# Designing a nanobody against a bacterial plasmid stabilization system protein

Target sequence: MRIVWTRSALRDAYAQADYIARSNPLAAARLLEDLLDAADGLVLFPDRGRPGRNGTRELTLVPPFVMVYAVDRAAGEVRVLRVWHGAQQH

Starting nanobody: QVQLVESGGGLVQAGGSLRLSCAASGYTFSRVNMGWFRQAPGKEREGVAAMLKPRNLLLYADSVKGRFTISRDKGKNTVYLQMDSLKPEDTATYYCAAIGREGRLYTFLHWGQGTQVTVSS

Computed backbone of the complex, before any changes:
Amino acid sequence: MRIVWTRSALRDAYAQADYIARSNPLAAARLLEDLLDAADGLVLFPDRGRPGRNGTRELTLVPPFVMVYAVDRAAGEVRVLRVWHGAQQH
Amino acid sequence: QVQLVESGGGLVQAGGSLRLSCAASGYTFSRVNMGWFRQAPGKEREGVAAMLKPRNLLLYADSVKGRFTISRDKGKNTVYLQMDSLKPEDTATYYCAAIGREGRLYTFLHWGQGTQVTVSS
Repeated sequence: MRIVWTRSALRDAYAQADYIARSNPLAAARLLEDLLDAADGLVLFPDRGRPGRNGTRELTLVPPFVMVYAVDRAAGEVRVLRVWHGAQQH
Repeated sequence: QVQLVESGGGLVQAGGSLRLSCAASGYTFSRVNMGWFRQAPGKEREGVAAMLKPRNLLLYADSVKGRFTISRDKGKNTVYLQMDSLKPEDTATYYCAAIGREGRLYTFLHWGQGTQVTVSS
């Protein structure tokens, strides 16, 4: 089982960090590391996230952010699809 | 080179306790997430417990919550699994796992040889 970040998920994560970096560059760097570390735990607990839309799951270990992912057991992959701020409408 | 050595398995009666140890070595230990998984014959591998850095978040499988405790030795790169109130369904080979990253996009799972836990009824 391995973790794969899609291009969209990376773009989301960097956009969130870039916004924070304008006033707090160290917090932005910490956010990126926290998101990467939270996703790594899915290697052992791929079903830990709550059910989401269209068969996805949502991980909320790094508040206020929501990480959307899908488990592909046939491919042995967990794919991180999106990252957004939990207070934002989407 | 990361190496993981599990110890502490054995035969125990239902209701008993065991403490598993995992000694990890390698240069990236400060960024290593540590955990335990288990596999019984004919069953899929199951995550049991994990400790995630940097927030020290503890995760447990629902089947072991309240009975198992993961902990870490501050002075050594050693992770423990305290297993209390053991049940026959806990019988499995238990593996220590180190979860790290190679680059930014890929995680790796490195695991040891395993230690057998057998719980008799």

The site on this plasmid stabilization system protein centres on a helical stretch with acidic E33, D34, D37 and D40, small A38 and G41, and hydrophobic L36, V43 and L44. The target's R2 to W5 strand and loop residues F45, R48 and L61 also contribute. Numbering is sequential along each chain, not an antibody scheme.

Each round alters the template, the best design so far. All structures and outcomes here are computed predictions about the interface, not measurements.

## Round 1

What does K53L + I99V + Y106R do to the starting design?

Result: Predicted binding is improved, and all three changes enter the template. In CDR2, L53 rests against target D37, which lysine only grazed. In CDR3, the shorter V99 keeps target D40 and L44 and adds V43, while position 106 gives up faint contact with the target's strand. Binder N33 also gains a hydrogen bond to target D37's backbone. A closer fit against the helix may be responsible, though no single change can be credited.

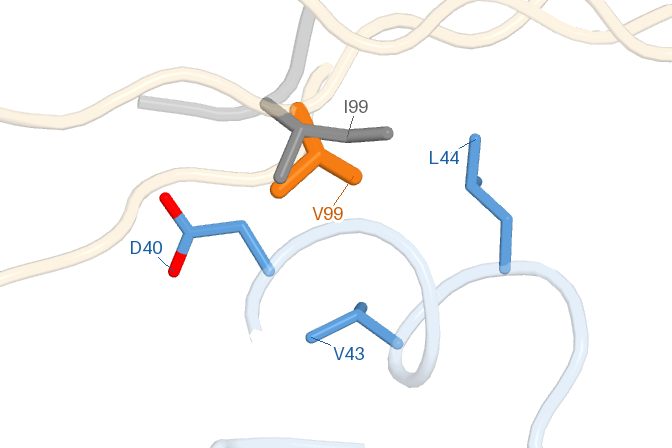
I99V beside target D40, V43 and L44, with the old side chain gray, the new one orange and target residues blue. In every panel, a dashed line is a polar contact in that particular model; the discussion ignores those that don't recur across predictions.

## Round 2

How does the CDR3 pair R101K + T107D fare?

Result: It ranks far lower and is dropped. Binder R101 lay against target L36 and formed salt bridges with D37 and D40, while binder T107 touched target D40. The variant has no reliable placement. Lysine may not replace arginine's broad charged group, and aspartate may be repelled by target D40.

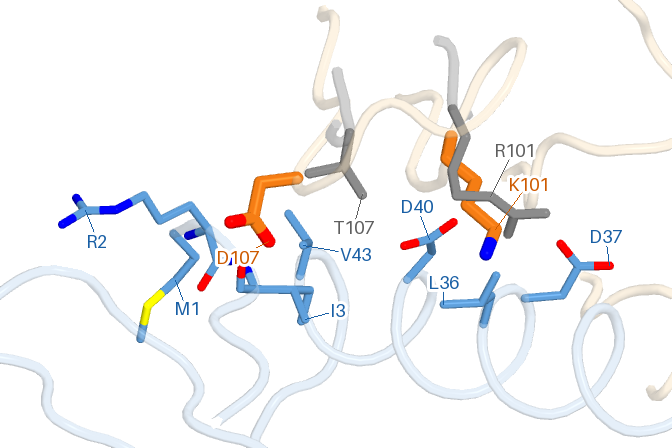
R101K + T107D laid onto the template's pose, near target L36, D37 and D40.

## Round 3

Where does R31N + L52T + L53P + R104S land?

Result: It comes out behind in the prediction, so the template stays. In CDR1, R31 paired with target D37; in CDR2, L52 met target F45 and R48, and L53 met target D37; in CDR3, R104 touched target L36. The new arrangement is uncertain. Losing positive charge near an acidic helix could hurt, as could proline's restriction of the CDR2 backbone.

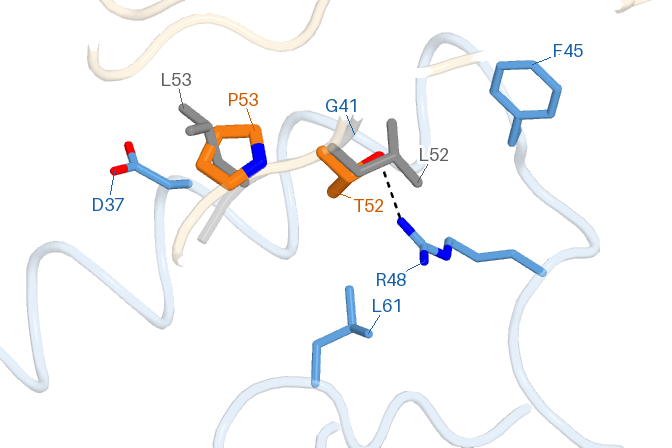
L52T + L53P with target D37, F45 and R48.

## Round 4

What happens with R104P alone?

Result: Predicted binding is essentially unchanged, and the template is kept. Proline only brushes target L36, where arginine made fuller contact, suggesting that this CDR3 contact contributes little.

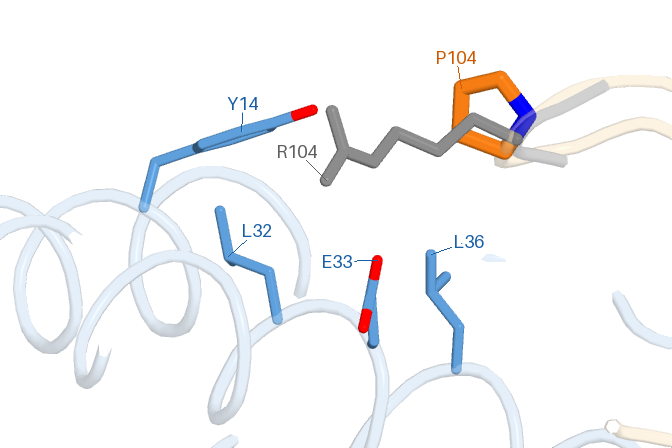
R104P with target Y14, L32, E33 and L36.

## Round 5

What is the effect of N33G, in CDR1?

Result: Predicted binding is sharply reduced, and asparagine stays. Binder N33 hydrogen-bonded to target D37's backbone and sat against G41, whose lack of a side chain leaves the helix accessible. With glycine, the nanobody cannot be placed confidently. This isolated change suggests that the close polar fit matters, although added loop flexibility could contribute.

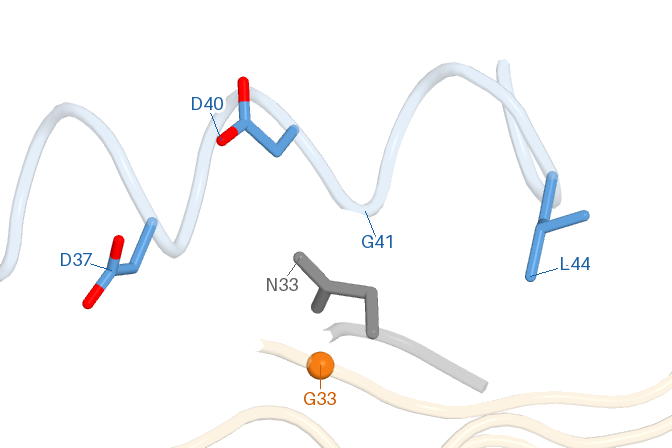
N33G with target D37, D40, G41 and L44.

## Round 6

How does L57E + L105G compare with the template?

Result: The pair ranks higher and is carried forward. In CDR2, position 57 trades contact with target L61 for a salt bridge with target R48. In CDR3, glycine gives up leucine's contacts with target W5 and L10, and binder R101 loses its bridge to target D37. The new charge pair plausibly outweighs these losses, though glycine's backbone freedom may also help.

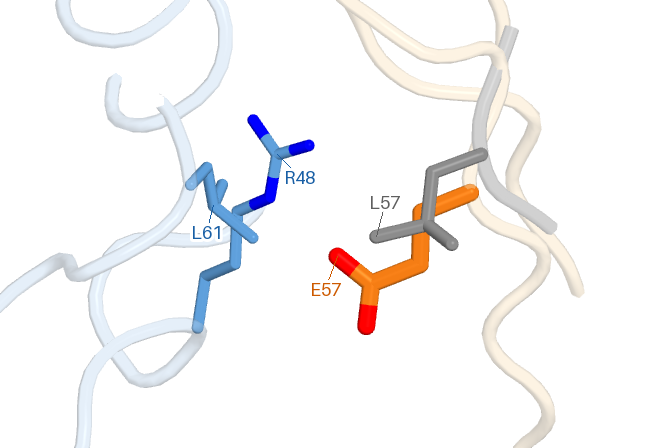
L57E with target R48 and L61.

## Round 7

What follows from P54N + L59Y, both in CDR2?

Result: The variant ranks far worse and is set aside. Binder P54 nestled against target D34, A38 and V62, while binder L59 skimmed target R48. No dependable pose emerges. Losing proline may loosen the loop, or tyrosine may crowd its surroundings.

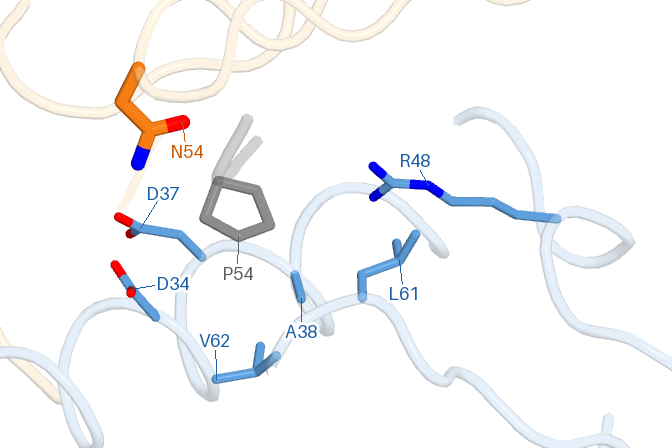
P54N laid onto the template's pose, near target D34, A38 and V62.

## Round 8

How does T107A, in CDR3, affect the prediction?

Result: It comes out ahead and becomes the template. Threonine hydrogen-bonded to target D40, which alanine hardly reaches. Meanwhile, binder R101 gains packing against target D40, and binder R31 gains a salt bridge with target E33. A smaller side chain may let its neighbours settle better, repaying the lost hydrogen bond.

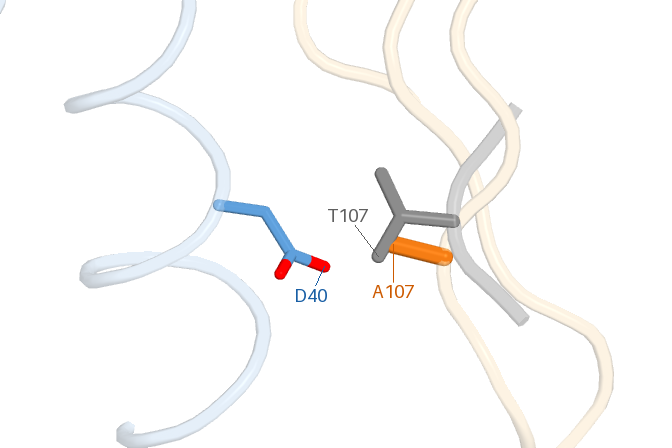
T107A beside target D40.

## Round 9

What does R31S + P54A + L59T + R101K produce?

Result: Predicted binding is greatly reduced, and nothing is kept. Binder R31 bridged to target E33 and D37, and binder R101 to target D40. In CDR2, P54 touched target D34 and A38, and L59 touched target R48. The variant's position is unresolved, but weaker charge pairing and smaller packing surfaces are both possible causes.

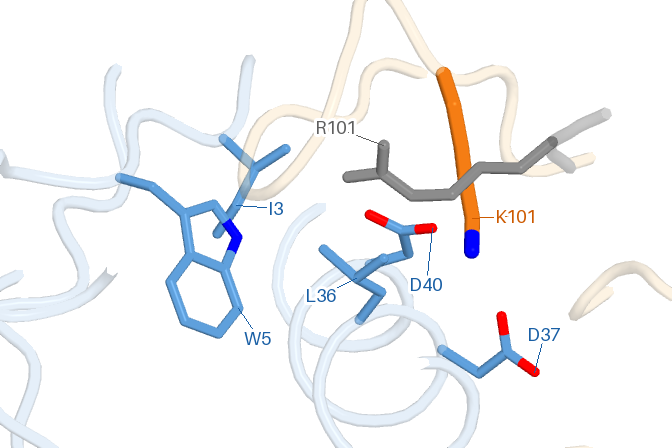
R101K laid onto the template's pose, near target L36, D37 and D40.

## Round 10

Where does the CDR3 pair G103T + R104P rank?

Result: It ranks lower, leaving the template in place. Binder position 103 makes no lasting contact either way, and P104 keeps target L36 but loses L32. Binder R31 loses its bridge to target E33, while binder R101 gains bridges to target E33 and D37. These mixed shifts do not clearly explain the decline.

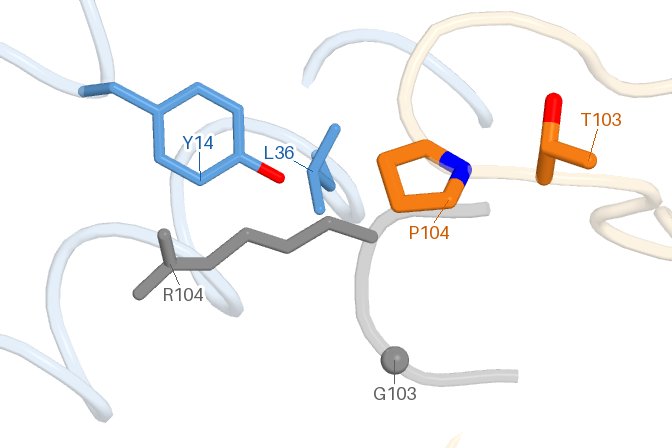
G103T + R104P near target Y14 and L36, with the old binder laid onto the new pose.

## Round 11

How does L53R + P54N + R101N + R104L fare?

Result: It falls far behind in the prediction and is discarded. The nanobody shifts, with R53 forming a salt bridge to target D37 and binder N54 hydrogen-bonding to target E33, D34 and D37. In CDR3, however, N101 loses the bridge to target D40, and L104 leaves target L32 and L36. The new polar contacts apparently cannot make up for the original packing and charge pairing.

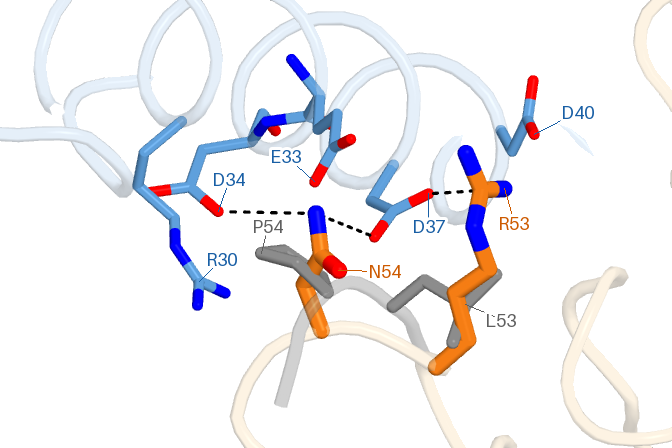
L53R + P54N near target E33, D34 and D37, with the old binder laid onto the new pose.

## Round 12

What comes of F29V + L52T + R104P + F108E?

Result: This set ranks better and forms the next template. In CDR2, threonine's hydroxyl hydrogen-bonds to target R48, where leucine only packed. In CDR3, E108 reaches the oppositely charged target R2, while P104 makes no lasting contact. CDR1 position 29 stays off the target, and the bridge to target E33 passes from binder R31 to R101. Polar partners for the target's arginines may explain the gain. L52T and R104P also appeared in lower-ranked sets, so their company seems to matter.

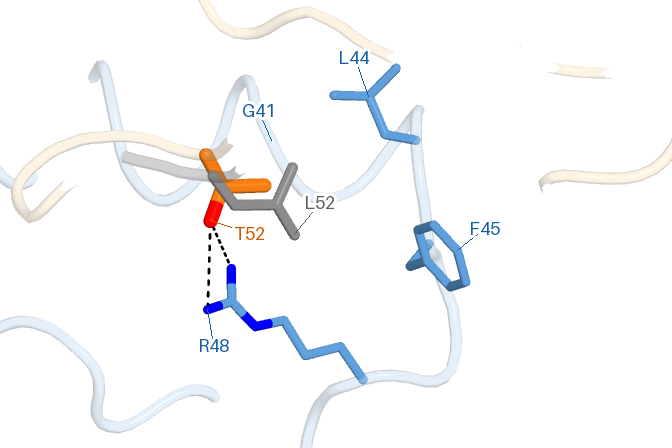
L52T with target G41, L44, F45 and R48.

## Round 13

What is the outcome of P54K + R101Y + R106S?

Result: The design ranks much lower, and the template stands. Binder R101 bridged to target E33, D37 and D40, which neutral tyrosine cannot do. Lysine replaces the compact P54 against target D34 and A38. Serine removes a positive charge near target R2, but any relief seems outweighed. The pose is too uncertain to confirm these readings.

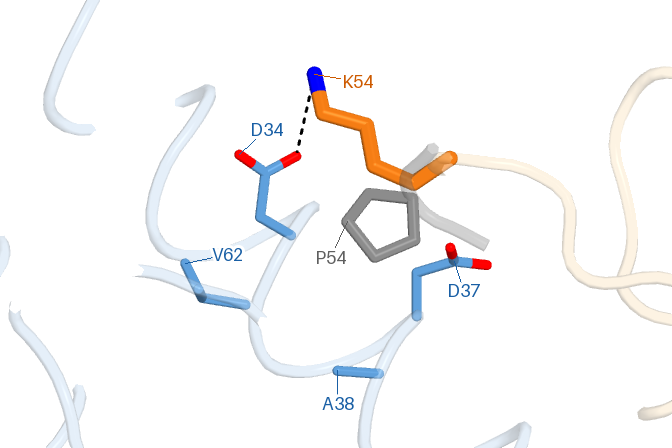
P54K with target D34, D37, A38 and V62.

## Round 14

How does the prediction respond to N33R + T52D + R106K + L109T?

Result: Predicted binding is strongly reduced, so none is adopted. Binder R33 keeps the backbone bond to target D37 and adds a salt bridge, but binder D52 loses the bond to target R48. In CDR3, K106 grazes target I3 and D40, and T109 swaps hydrophobic contact with target V43 and L44 for backbone bonds at M1 and V43. Binder L53 and P54 lose their helix contacts, suggesting that the bulky arginine may displace CDR2.

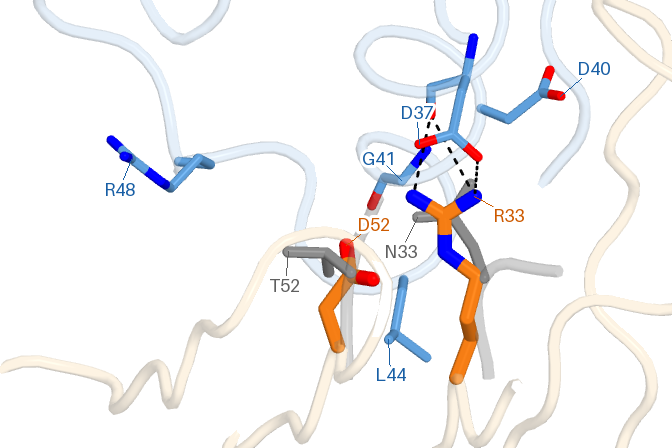
N33R + T52D with target D37, G41 and R48.

## Round 15

What does V32I + G100I + E102S + G103T do?

Result: Predicted binding is improved, and all four join the template. Neither CDR1 position 32 nor the three CDR3 positions touch the target consistently, before or after, so contacts do not explain the gain. Replacing glycines might steady CDR3, and removing glutamate might ease repulsion from the acidic helix.

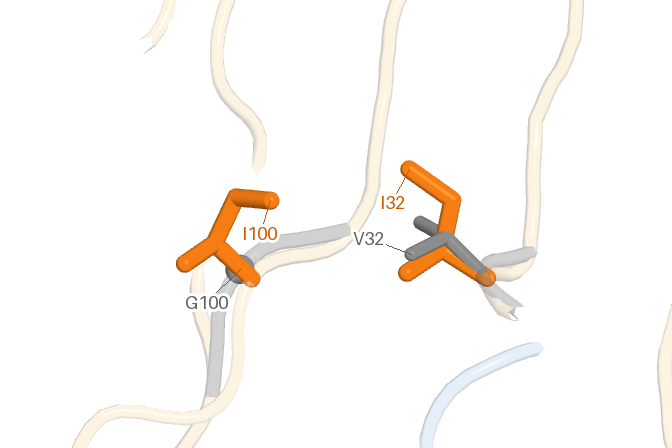
V32I + G100I, with no target residue close enough to be drawn.

## Round 16

Where does R31F + N33L + L53Y + P54M come out?

Result: It lands far behind in the prediction and is not retained. Binder R31 no longer had a stable contact, but N33, L53 and P54 together covered target D34, D37, A38, D40 and G41. The variant finds no trustworthy placement. Leucine cannot make asparagine's side-chain hydrogen bond, and the larger CDR2 residues may not fit against the helix.

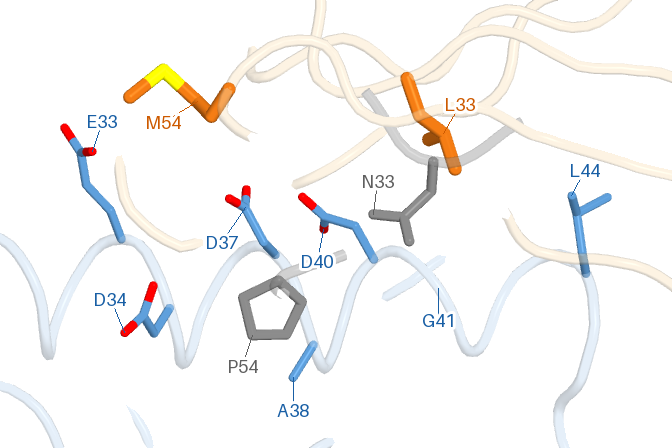
N33L + P54M with target D34, D37, A38 and G41.

## The final design and what this target wants

The best design is the template from round 15, which ranks far higher than the start and has a confidently predicted interface. It carries F29V + V32I + L52T + K53L + L57E + I99V + G100I + E102S + G103T + R104P + L105G + Y106R + T107A + F108E.

Final nanobody: QVQLVESGGGLVQAGGSLRLSCAASGYTVSRINMGWFRQAPGKEREGVAAMTLPRNELLYADSVKGRFTISRDKGKNTVYLQMDSLKPEDTATYYCAAVIRSTPGRAELHWGQGTQVTVSS

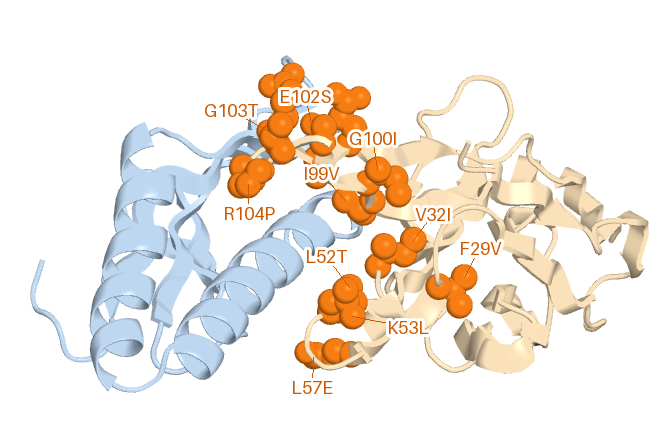
The whole final complex, with the target pale blue, the binder pale orange and side chains that differ from the start as orange spheres.

Along the acidic helix, the predictions favor a compact hydrogen-bonding asparagine at binder position 33 and an arginine at 101 to pair with target D37 and D40. Binder L53 and P54 supply close nonpolar packing. Every set replacing P54 or R101 ranks far lower, although neither is changed alone.

Over target V43, L44 and F45, they favor hydrophobic cover from framework F37 and binder A50, L59, V99 and L109. Target R48 is matched by a hydroxyl at binder 52 and an acid at 57. Small residues suit binder 105 and 107, whose backbones hydrogen-bond to target W5 and I3 in the final model.

The predictions argue against removing the side chain at binder 33 and, less directly, against bulk there, an acid at 107, or replacing P54 or R101. Extra polar contacts are not favored when they cost the close fit against the helix.